# Reading a nanobody's interface with a nucleotidyltransferase

The target was a nucleotidyltransferase from unclassified Actinomycetota: MPDAQATELLRRASDAPQNSIRRKLLTAAAFASAGLEGAVLVSGAAVELHTGSYRPTDIDLVGHRKPDQARSLRELGFKKDGRRWLFSFDDEERLAIEVPGDSLGDFDTERPQVIDLAPGELAVISLNDLIMDRLLQATGEEPVAFDEAVRLGVAAYERIDWKKLEERAEHAVDDKSFAGKVLPDVLSRVRREAIRLLRG

The starting nanobody, numbered sequentially along its chain, was: QVQLVEYGGGSVQAGGYLRLSCVASGSTFRINVMGWYRQAPGKERELVASITRRGRTNYADSVKGRFTISRDNAKNTVYLQMNSLKPEDTAVYYCAAGRWSLWRPEYWGQGTQVTVSS

Backbone model:
Amino acid sequence: MPDAQATELLRRASDAPQNSIRRKLLTAAAFASAGLEGAVLVSGAAVELHTGSYRPTDIDLVGHRKPDQARSLRELGFKKDGRRWLFSFDDEERLAIEVPGDSLGDFDTERPQVIDLAPGELAVISLNDLIMDRLLQATGEEPVAFDEAVRLGVAAYERIDWKKLEERAEHAVDDKSFAGKVLPDVLSRVRREAIRLLRG
Amino acid sequence: QVQLVEYGGGSVQAGGYLRLSCVASGSTFRINVMGWYRQAPGKERELVASITRRGRTNYADSVKGRFTISRDNAKNTVYLQMNSLKPEDTAVYYCAAGRWSLWRPEYWGQGTQVTVSS
């Protein structure tokens, strides 16, 4: 028997606009209901949620796999494609879901935000943990991660705890890794660029 | 573009010990969790131990109390101290790394053989 909550969430996802964050959230929640314990939305879809800007990105969830996950998801219409699960809608949109980990790891300094979808809920990585993840990616030669951090800075400047981020960056310097050594500079550059864009 | 290189494999008699190390190089900013998988002949790879950048550890039940994982973030190196080795620990040990967890690691080493004789 297919998961009843997931079935309803996917029915509502089908009614949601193509290329919308609402469709992504409903699809993610259906996947989580049937397939994961402790699911949390991360990465690009979480950036899309906080910025309000559409991004053609996969849905990334962390969470622990339920028993019989593959059967449960297939009963709902998800198809496995390598590391991803695909769901196809009648209007020809296909959404991909990936589970790159079973927990938030070290990005759990704040409780995830909970989105009420009635039925059910979807947990989303906190804004401050999300931007820290983007900042760490940006310590390398990753222009997309830098751009996403700046976009979060523009969209949510007043909601970001810049002091907490500065303190976390200072702790990373103490670990003496290359990323830890450059992280304060990356944070400063992201904040300056966000301010520049807010003024223009 | 992360490279993981394992060191320290070899042969030892049951009851013995070995210490493995794995050095990460390249775009190491992409990794937050490092650890070890192993694969015995004819079996699937299994997670042995993991450790986050902050030092949070996890162990397979079969090795808990006998193996200890640690890491040196400055050297981008993870270590596995393997004590009280048993013949069933015989496997190729693979270093693994990922962003969130080692459930489906993004990066793998080439592996190092550990052989434990009766």

All structures and binding effects here were computed rather than measured, and could be mistaken.

## CDR3 and the neighbouring loops

The complex with the binder bearing Arg54Lys/Trp100Leu was predicted to be far looser than the starting one. In CDR3, Trp100 had nestled against a largely hydrophobic target patch of Val42, Val62, Pro100, Leu104, Phe107, Ile125 and Asp133. In CDR2, the Arg54 backbone had hydrogen-bonded to target Asp106. The variant could not be placed reliably, and neither swap could be blamed alone.

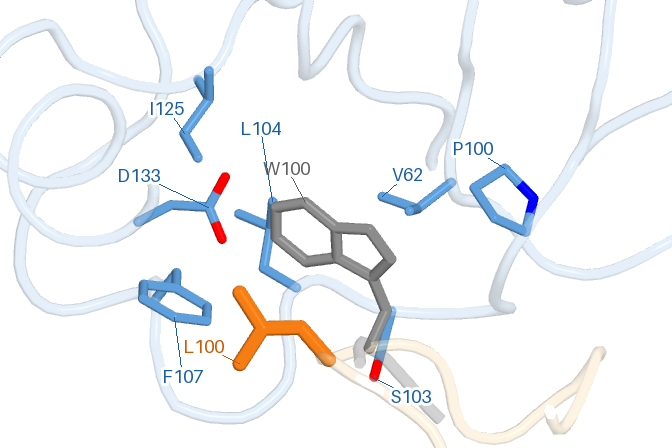
Trp100Leu is laid onto the earlier pose, with the old side chain gray, the new one orange, and target residues including Val62, Pro100 and Phe107 blue. In every panel, a dashed line is a polar contact in that particular model; the text follows the consensus of the predictions, so the two can differ.

With Phe29Ser/Trp100Leu, the binder was expected to hold the target far less tightly. Phe29, in CDR1, had rested against target Gln137, Gly140 and Glu142, so two aromatic contacts went at once. Again no dependable pose emerged. Suspicion fell on the shared leucine, though neither trial isolated it.

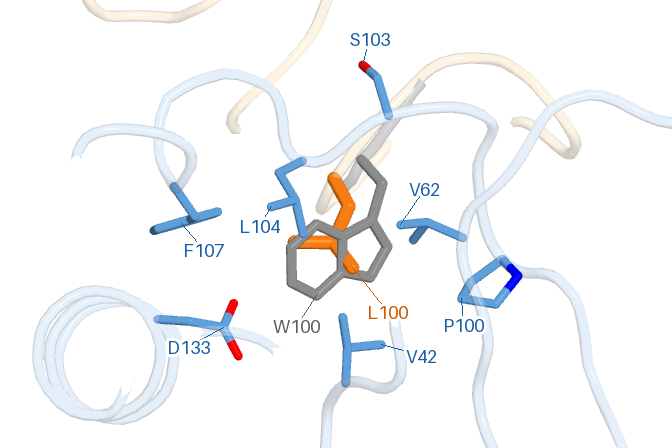
Trp100Leu is shown among target Val42, Val62, Leu104 and Phe107.

When Arg104Tyr was introduced, the modelled complex was much weaker. This CDR3 arginine had hydrogen-bonded with target Arg83, despite the like charges of that residue and nearby Lys80. The rigid ring may have fitted poorly, but without a trustworthy pose that remained a guess.

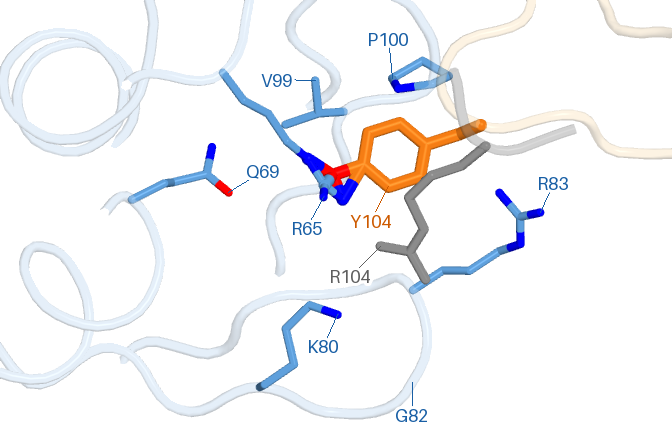
Arg104Tyr is shown near target Arg65, Lys80 and Arg83.

The predicted effect of Arg53Lys on binding was strongly negative. Arg53, in CDR2, had made a backbone hydrogen bond to target Asp106 and a salt bridge to target Asp175. Lysine kept the charge, yet the variant had no convincing placement, and the contacts did not explain the loss.

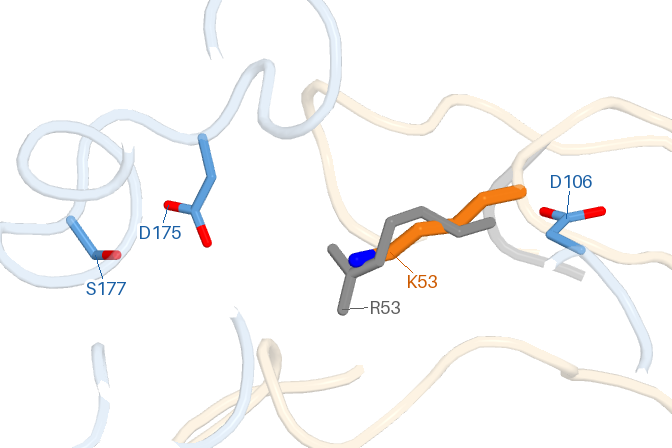
Arg53Lys is shown with target Asp106, Asp175 and Ser177.

The binder bearing Arg104Asn was predicted to form a far tighter complex than the starting design, and became the current lead. Asparagine kept the backbone hydrogen bond to target Arg83 and also bonded to it through its side chain. A small, neutral, polar group probably relieved the repulsion from target Lys80 and Arg83 without tyrosine's bulk.

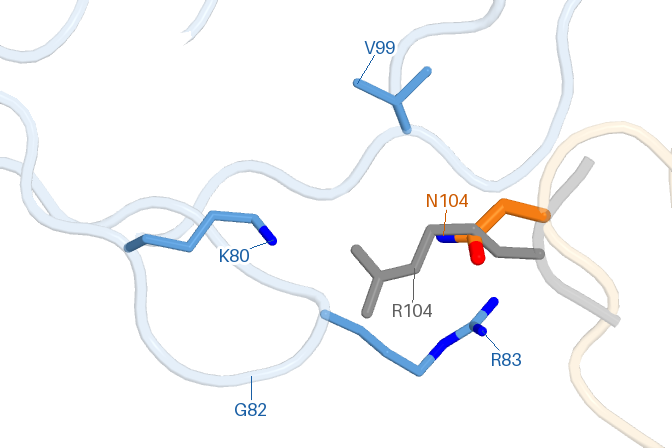
Arg104Asn is shown with target Lys80, Arg83 and Val99.

## The hydrophobic patch and its surroundings

With Trp100Phe, the binder appeared in the model to bind about as tightly, and the current lead stayed. The smaller ring no longer reached target Ile125 or Asp133 but still covered the rest of the patch, suggesting that those two contacts were dispensable.

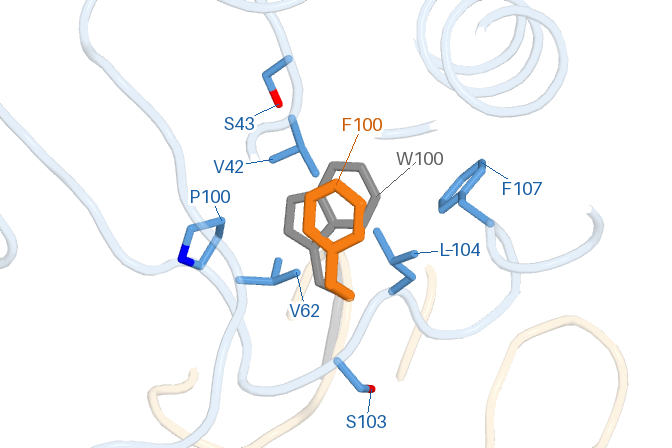
Trp100Phe is shown against target Val42, Val62, Pro100 and Phe107.

When Phe29Asn/Trp100Phe was introduced, the computed complex was tighter, and both swaps were carried forward. Asn29 stayed against target Gly140 and offered side-chain hydrogen bonds to target Glu142 and the Gln137 backbone. Binder Arg99 also moved its salt bridge from target Asp133 to Asp60, while binder Glu106 approached the like-charged target Glu98. Since Trp100Phe alone had been neutral, the gain probably came from Asn29, whose amide suited this polar edge.

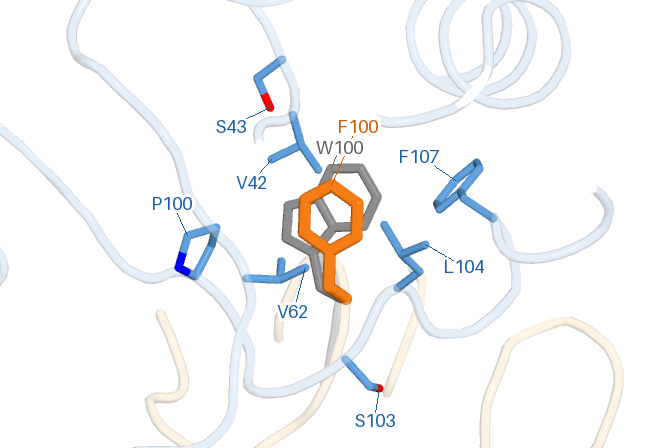
Trp100Phe is shown with target Val42, Ser43, Leu104 and Phe107.

The effect of Arg30Phe/Phe100Leu on predicted binding was sharply negative. The pair removed the salt bridge from CDR1's Arg30 to target Glu142, along with the ring on the hydrophobic patch. No reliable pose was found, and either loss could have mattered.

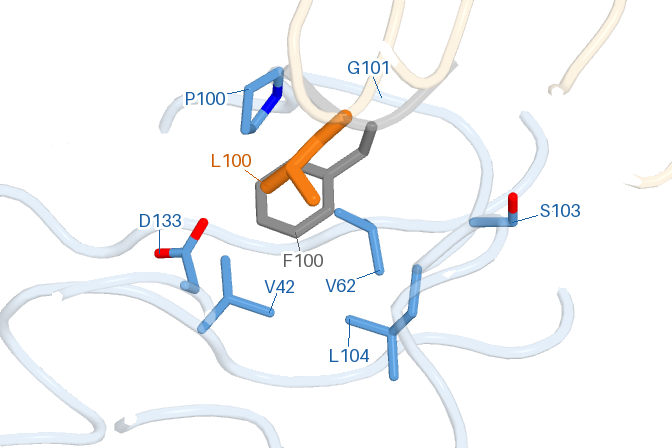
Phe100Leu is shown near target Val42, Val62, Pro100 and Leu104.

The complex carrying Trp103Ser was predicted to be tighter, and this variant became the current lead. The CDR3 tryptophan had lain across target Arg65, Val99, Gly101 and Asp102. Serine touched only Asp102, but hydrogen-bonded to its backbone. That bond, or the relief from bulk, apparently outweighed the smaller footprint and a lost hydrogen bond between binder Asn73 and target Asp175.

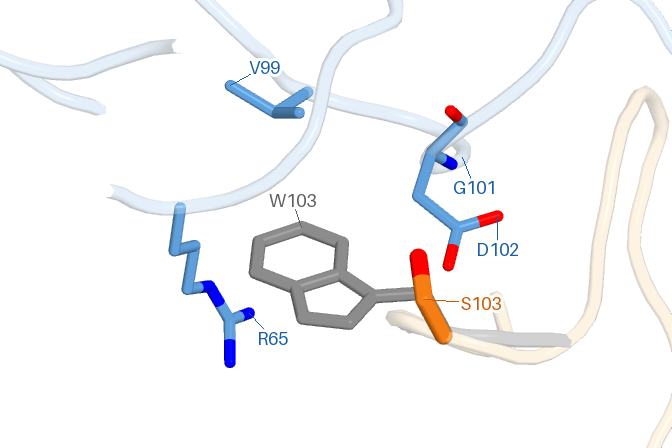
Trp103Ser is shown beside target Arg65, Val99, Gly101 and Asp102.

With Arg53Gly/Phe100Leu, the binder was expected to bind far less tightly. Arg53 by now only grazed the target, and glycine made a backbone hydrogen bond to target Asp106. Leucine kept target Pro100 and Phe107 but let go of Val42, Val62 and Leu104, while binder Asn29 lost its bond to target Glu142. The thinner hydrophobic contact looked the likelier cause, though the pairing left that open.

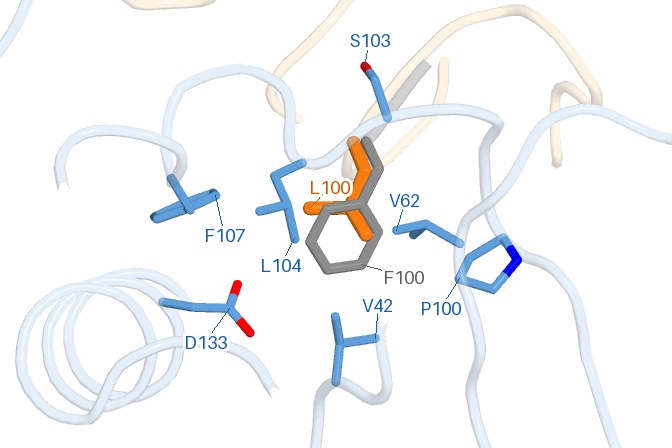
Phe100Leu is shown among target Val42, Val62, Leu104 and Phe107.

## The acidic rim facing CDR1 and CDR2

When Arg56Val/Ser103Phe was introduced, the modelled complex was much weaker. Arg56, in CDR2, had formed a salt bridge with target Asp108 and a hydrogen bond to the target's Gly105 backbone, whereas valine made no lasting contact. Phe103 recovered the old tryptophan's footprint but gave up serine's hydrogen bond. New salt bridges from binder Arg54 to target Asp106 and Asp108 evidently did not compensate, and the two swaps' effects could not be separated.

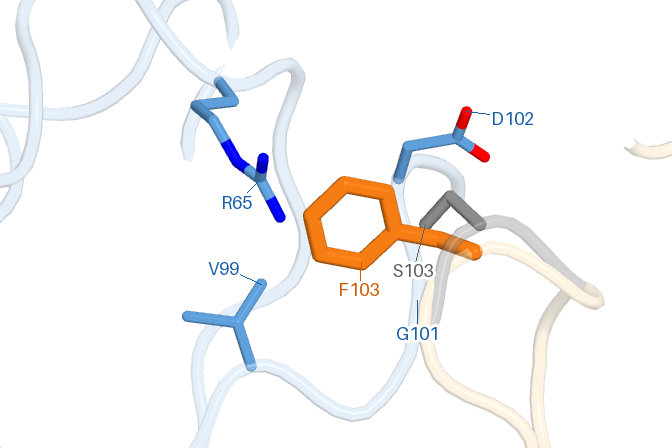
Ser103Phe is shown with target Arg65, Val99, Gly101 and Asp102.

The computed effect of Ser27Thr on binding was about neutral, and it was not kept. This CDR1 serine had no persistent partner, and threonine merely brushed target Glu142, presumably leaving its extra methyl little to do.

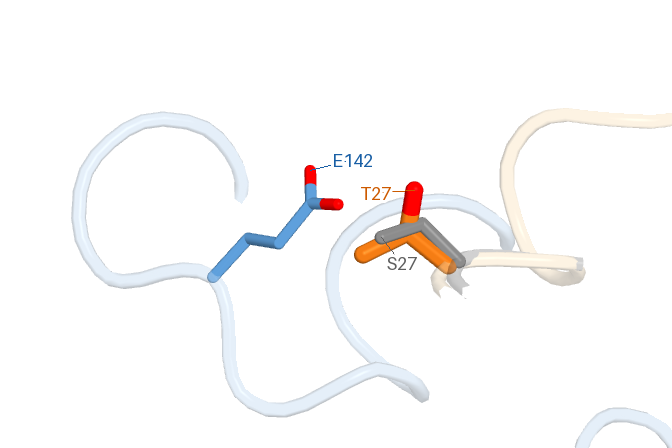
Ser27Thr is shown near target Glu142.

The complex bearing Arg54Asn was predicted to be much like that of the current lead, which stayed. Asparagine preserved the backbone hydrogen bond and close contact with target Asp106, and added a side-chain bond to it. The position seemed to work mainly through its backbone, with little need for a charge.

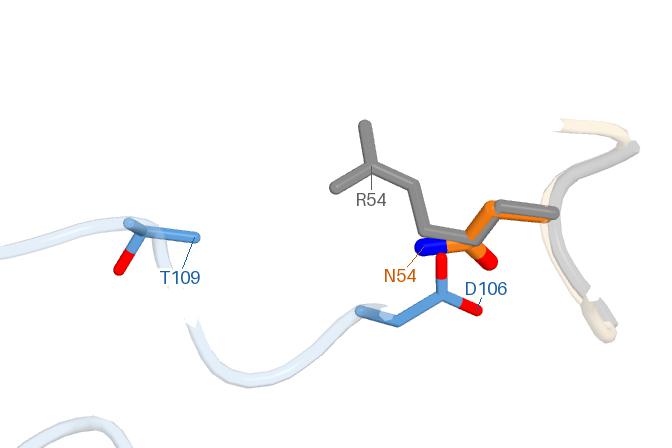
Arg54Asn is shown with target Asp106 and Thr109.

With Asn29Leu, the binder appeared in the model to bind less tightly. Leucine settled against target Thr139 and Ala179 but could not replace the hydrogen bonds to target Gln137 and Glu142. Although binder Arg30 picked up a bond to that glutamine, the result strengthened the case for a polar residue at 29.

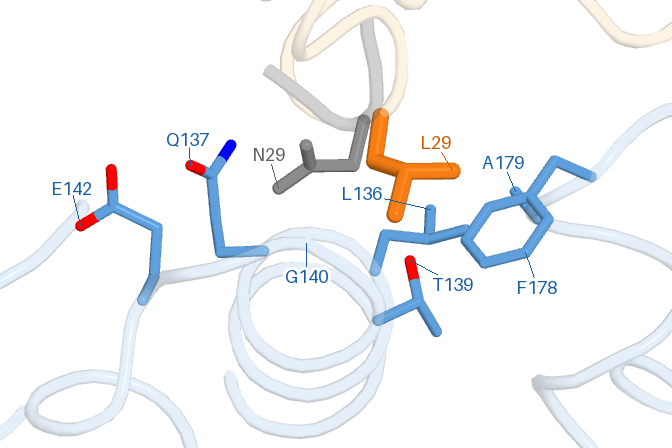
Asn29Leu is shown among target Gln137, Thr139, Glu142 and Ala179.

When Asn32Arg was introduced, the predicted complex was weaker. This CDR1 position stayed against target Phe107 and gained a salt bridge and a hydrogen bond with target Asp133, so the contacts did not explain the loss. Burying a long, charged side chain may have cost more than those bonds returned.

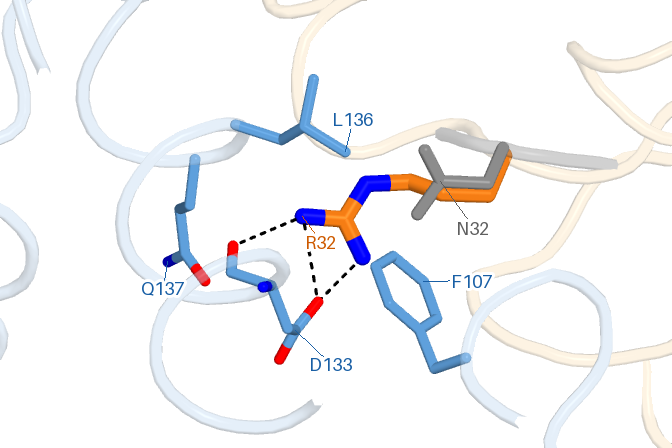
Asn32Arg is shown with target Phe107, Asp133 and Gln137.

## The target loop from Pro100 to Phe107

The effect of Phe100Leu alone on modelled binding was strongly negative. Leucine again lost target Val42, Val62 and Leu104, and hydrogen bonds from binder Asn29 to target Glu142 and from binder Asn104 to target Arg83 also went. Hydrophobicity alone seemed insufficient: a broad, flat ring was probably needed to span the patch and steady the neighbouring contacts. This could also account for the poor showing of every pair containing Leu100.

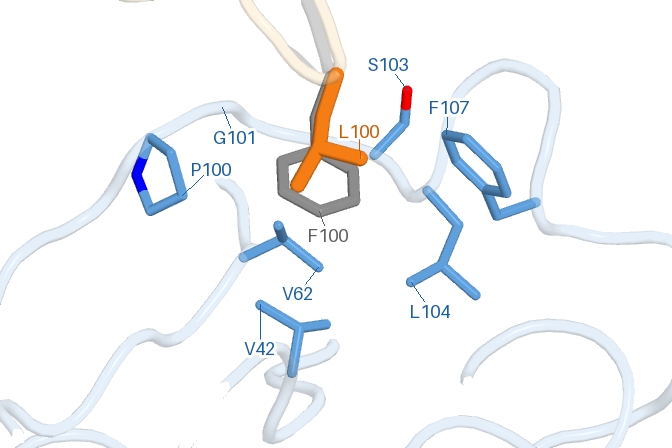
Phe100Leu is shown against target Val42, Val62, Pro100 and Phe107.

The binder bearing Arg53Ser was predicted to form about as tight a complex as the current lead, and was not adopted. Arginine had only skimmed the target, while serine made a backbone hydrogen bond to target Asp106, which binder Asn32 now engaged too. Arginine therefore seemed dispensable in this background, leaving the earlier lysine result unexplained.

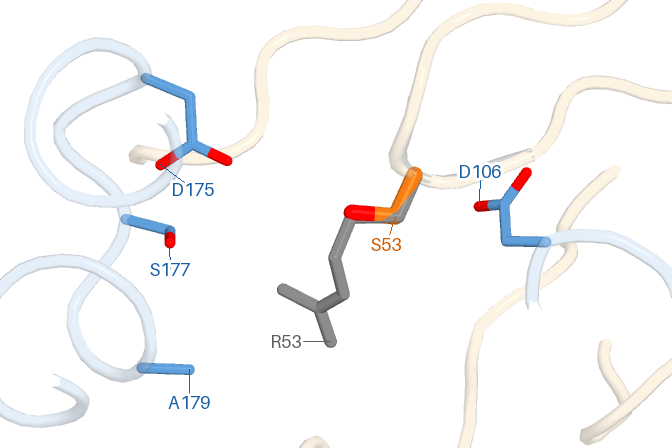
Arg53Ser is shown with target Asp106, Asp175, Ser177 and Ala179.

With Ser101Ala, the binder was expected to bind far less tightly. This CDR3 serine had hydrogen-bonded to both the backbone and the side chain of target Asp102, whereas alanine managed only a bond between backbones. The hydroxyl, small as it was, probably pinned CDR3 to the target loop.

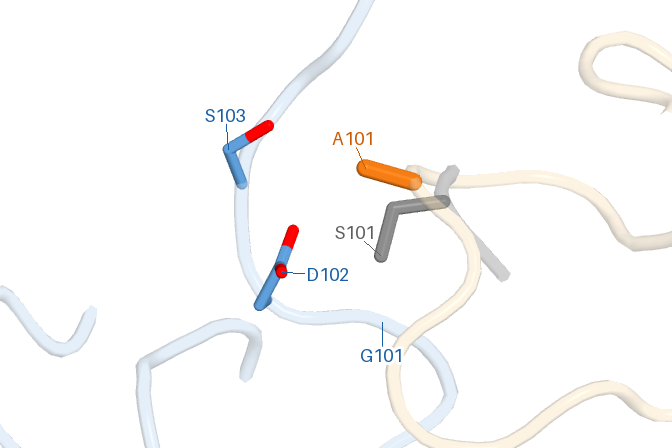
Ser101Ala is shown beside target Gly101, Asp102 and Ser103.

## The whole interface

The best design carried Phe29Asn/Trp100Phe/Trp103Ser/Arg104Asn. Its interface was modelled with confidence, and it was predicted to bind far better than the starting nanobody.

Its sequence was: QVQLVEYGGGSVQAGGYLRLSCVASGSTNRINVMGWYRQAPGKERELVASITRRGRTNYADSVKGRFTISRDNAKNTVYLQMNSLKPEDTAVYYCAAGRFSLSNPEYWGQGTQVTVSS

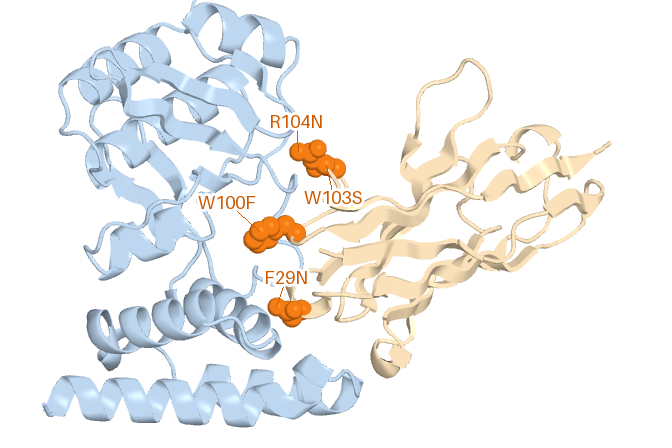
The final complex is shown with the target pale blue, the binder pale orange, and the side chains that differ from the start as orange spheres.

The predictions favored a binder with an aromatic anchor among small polar residues. In CDR3, that meant phenylalanine or tryptophan at 100 over the hydrophobic patch, serines at 101 and 103 bonding to target Asp102, and a neutral asparagine at 104 beside target Arg83. In CDR1, they preferred asparagine at 29, facing target Gln137 and Glu142. The salt bridges of binder Arg30 and Arg56 looked worth keeping, though both were changed only in pairs. The binder tolerated threonine at 27, serine at 53 and asparagine at 54.

The predictions argued against leucine at binder positions 100 and 29, alanine at 101, arginine or tyrosine at 104, arginine at 32, probably a large ring at 103 and, at least in the starting background, lysine at 53.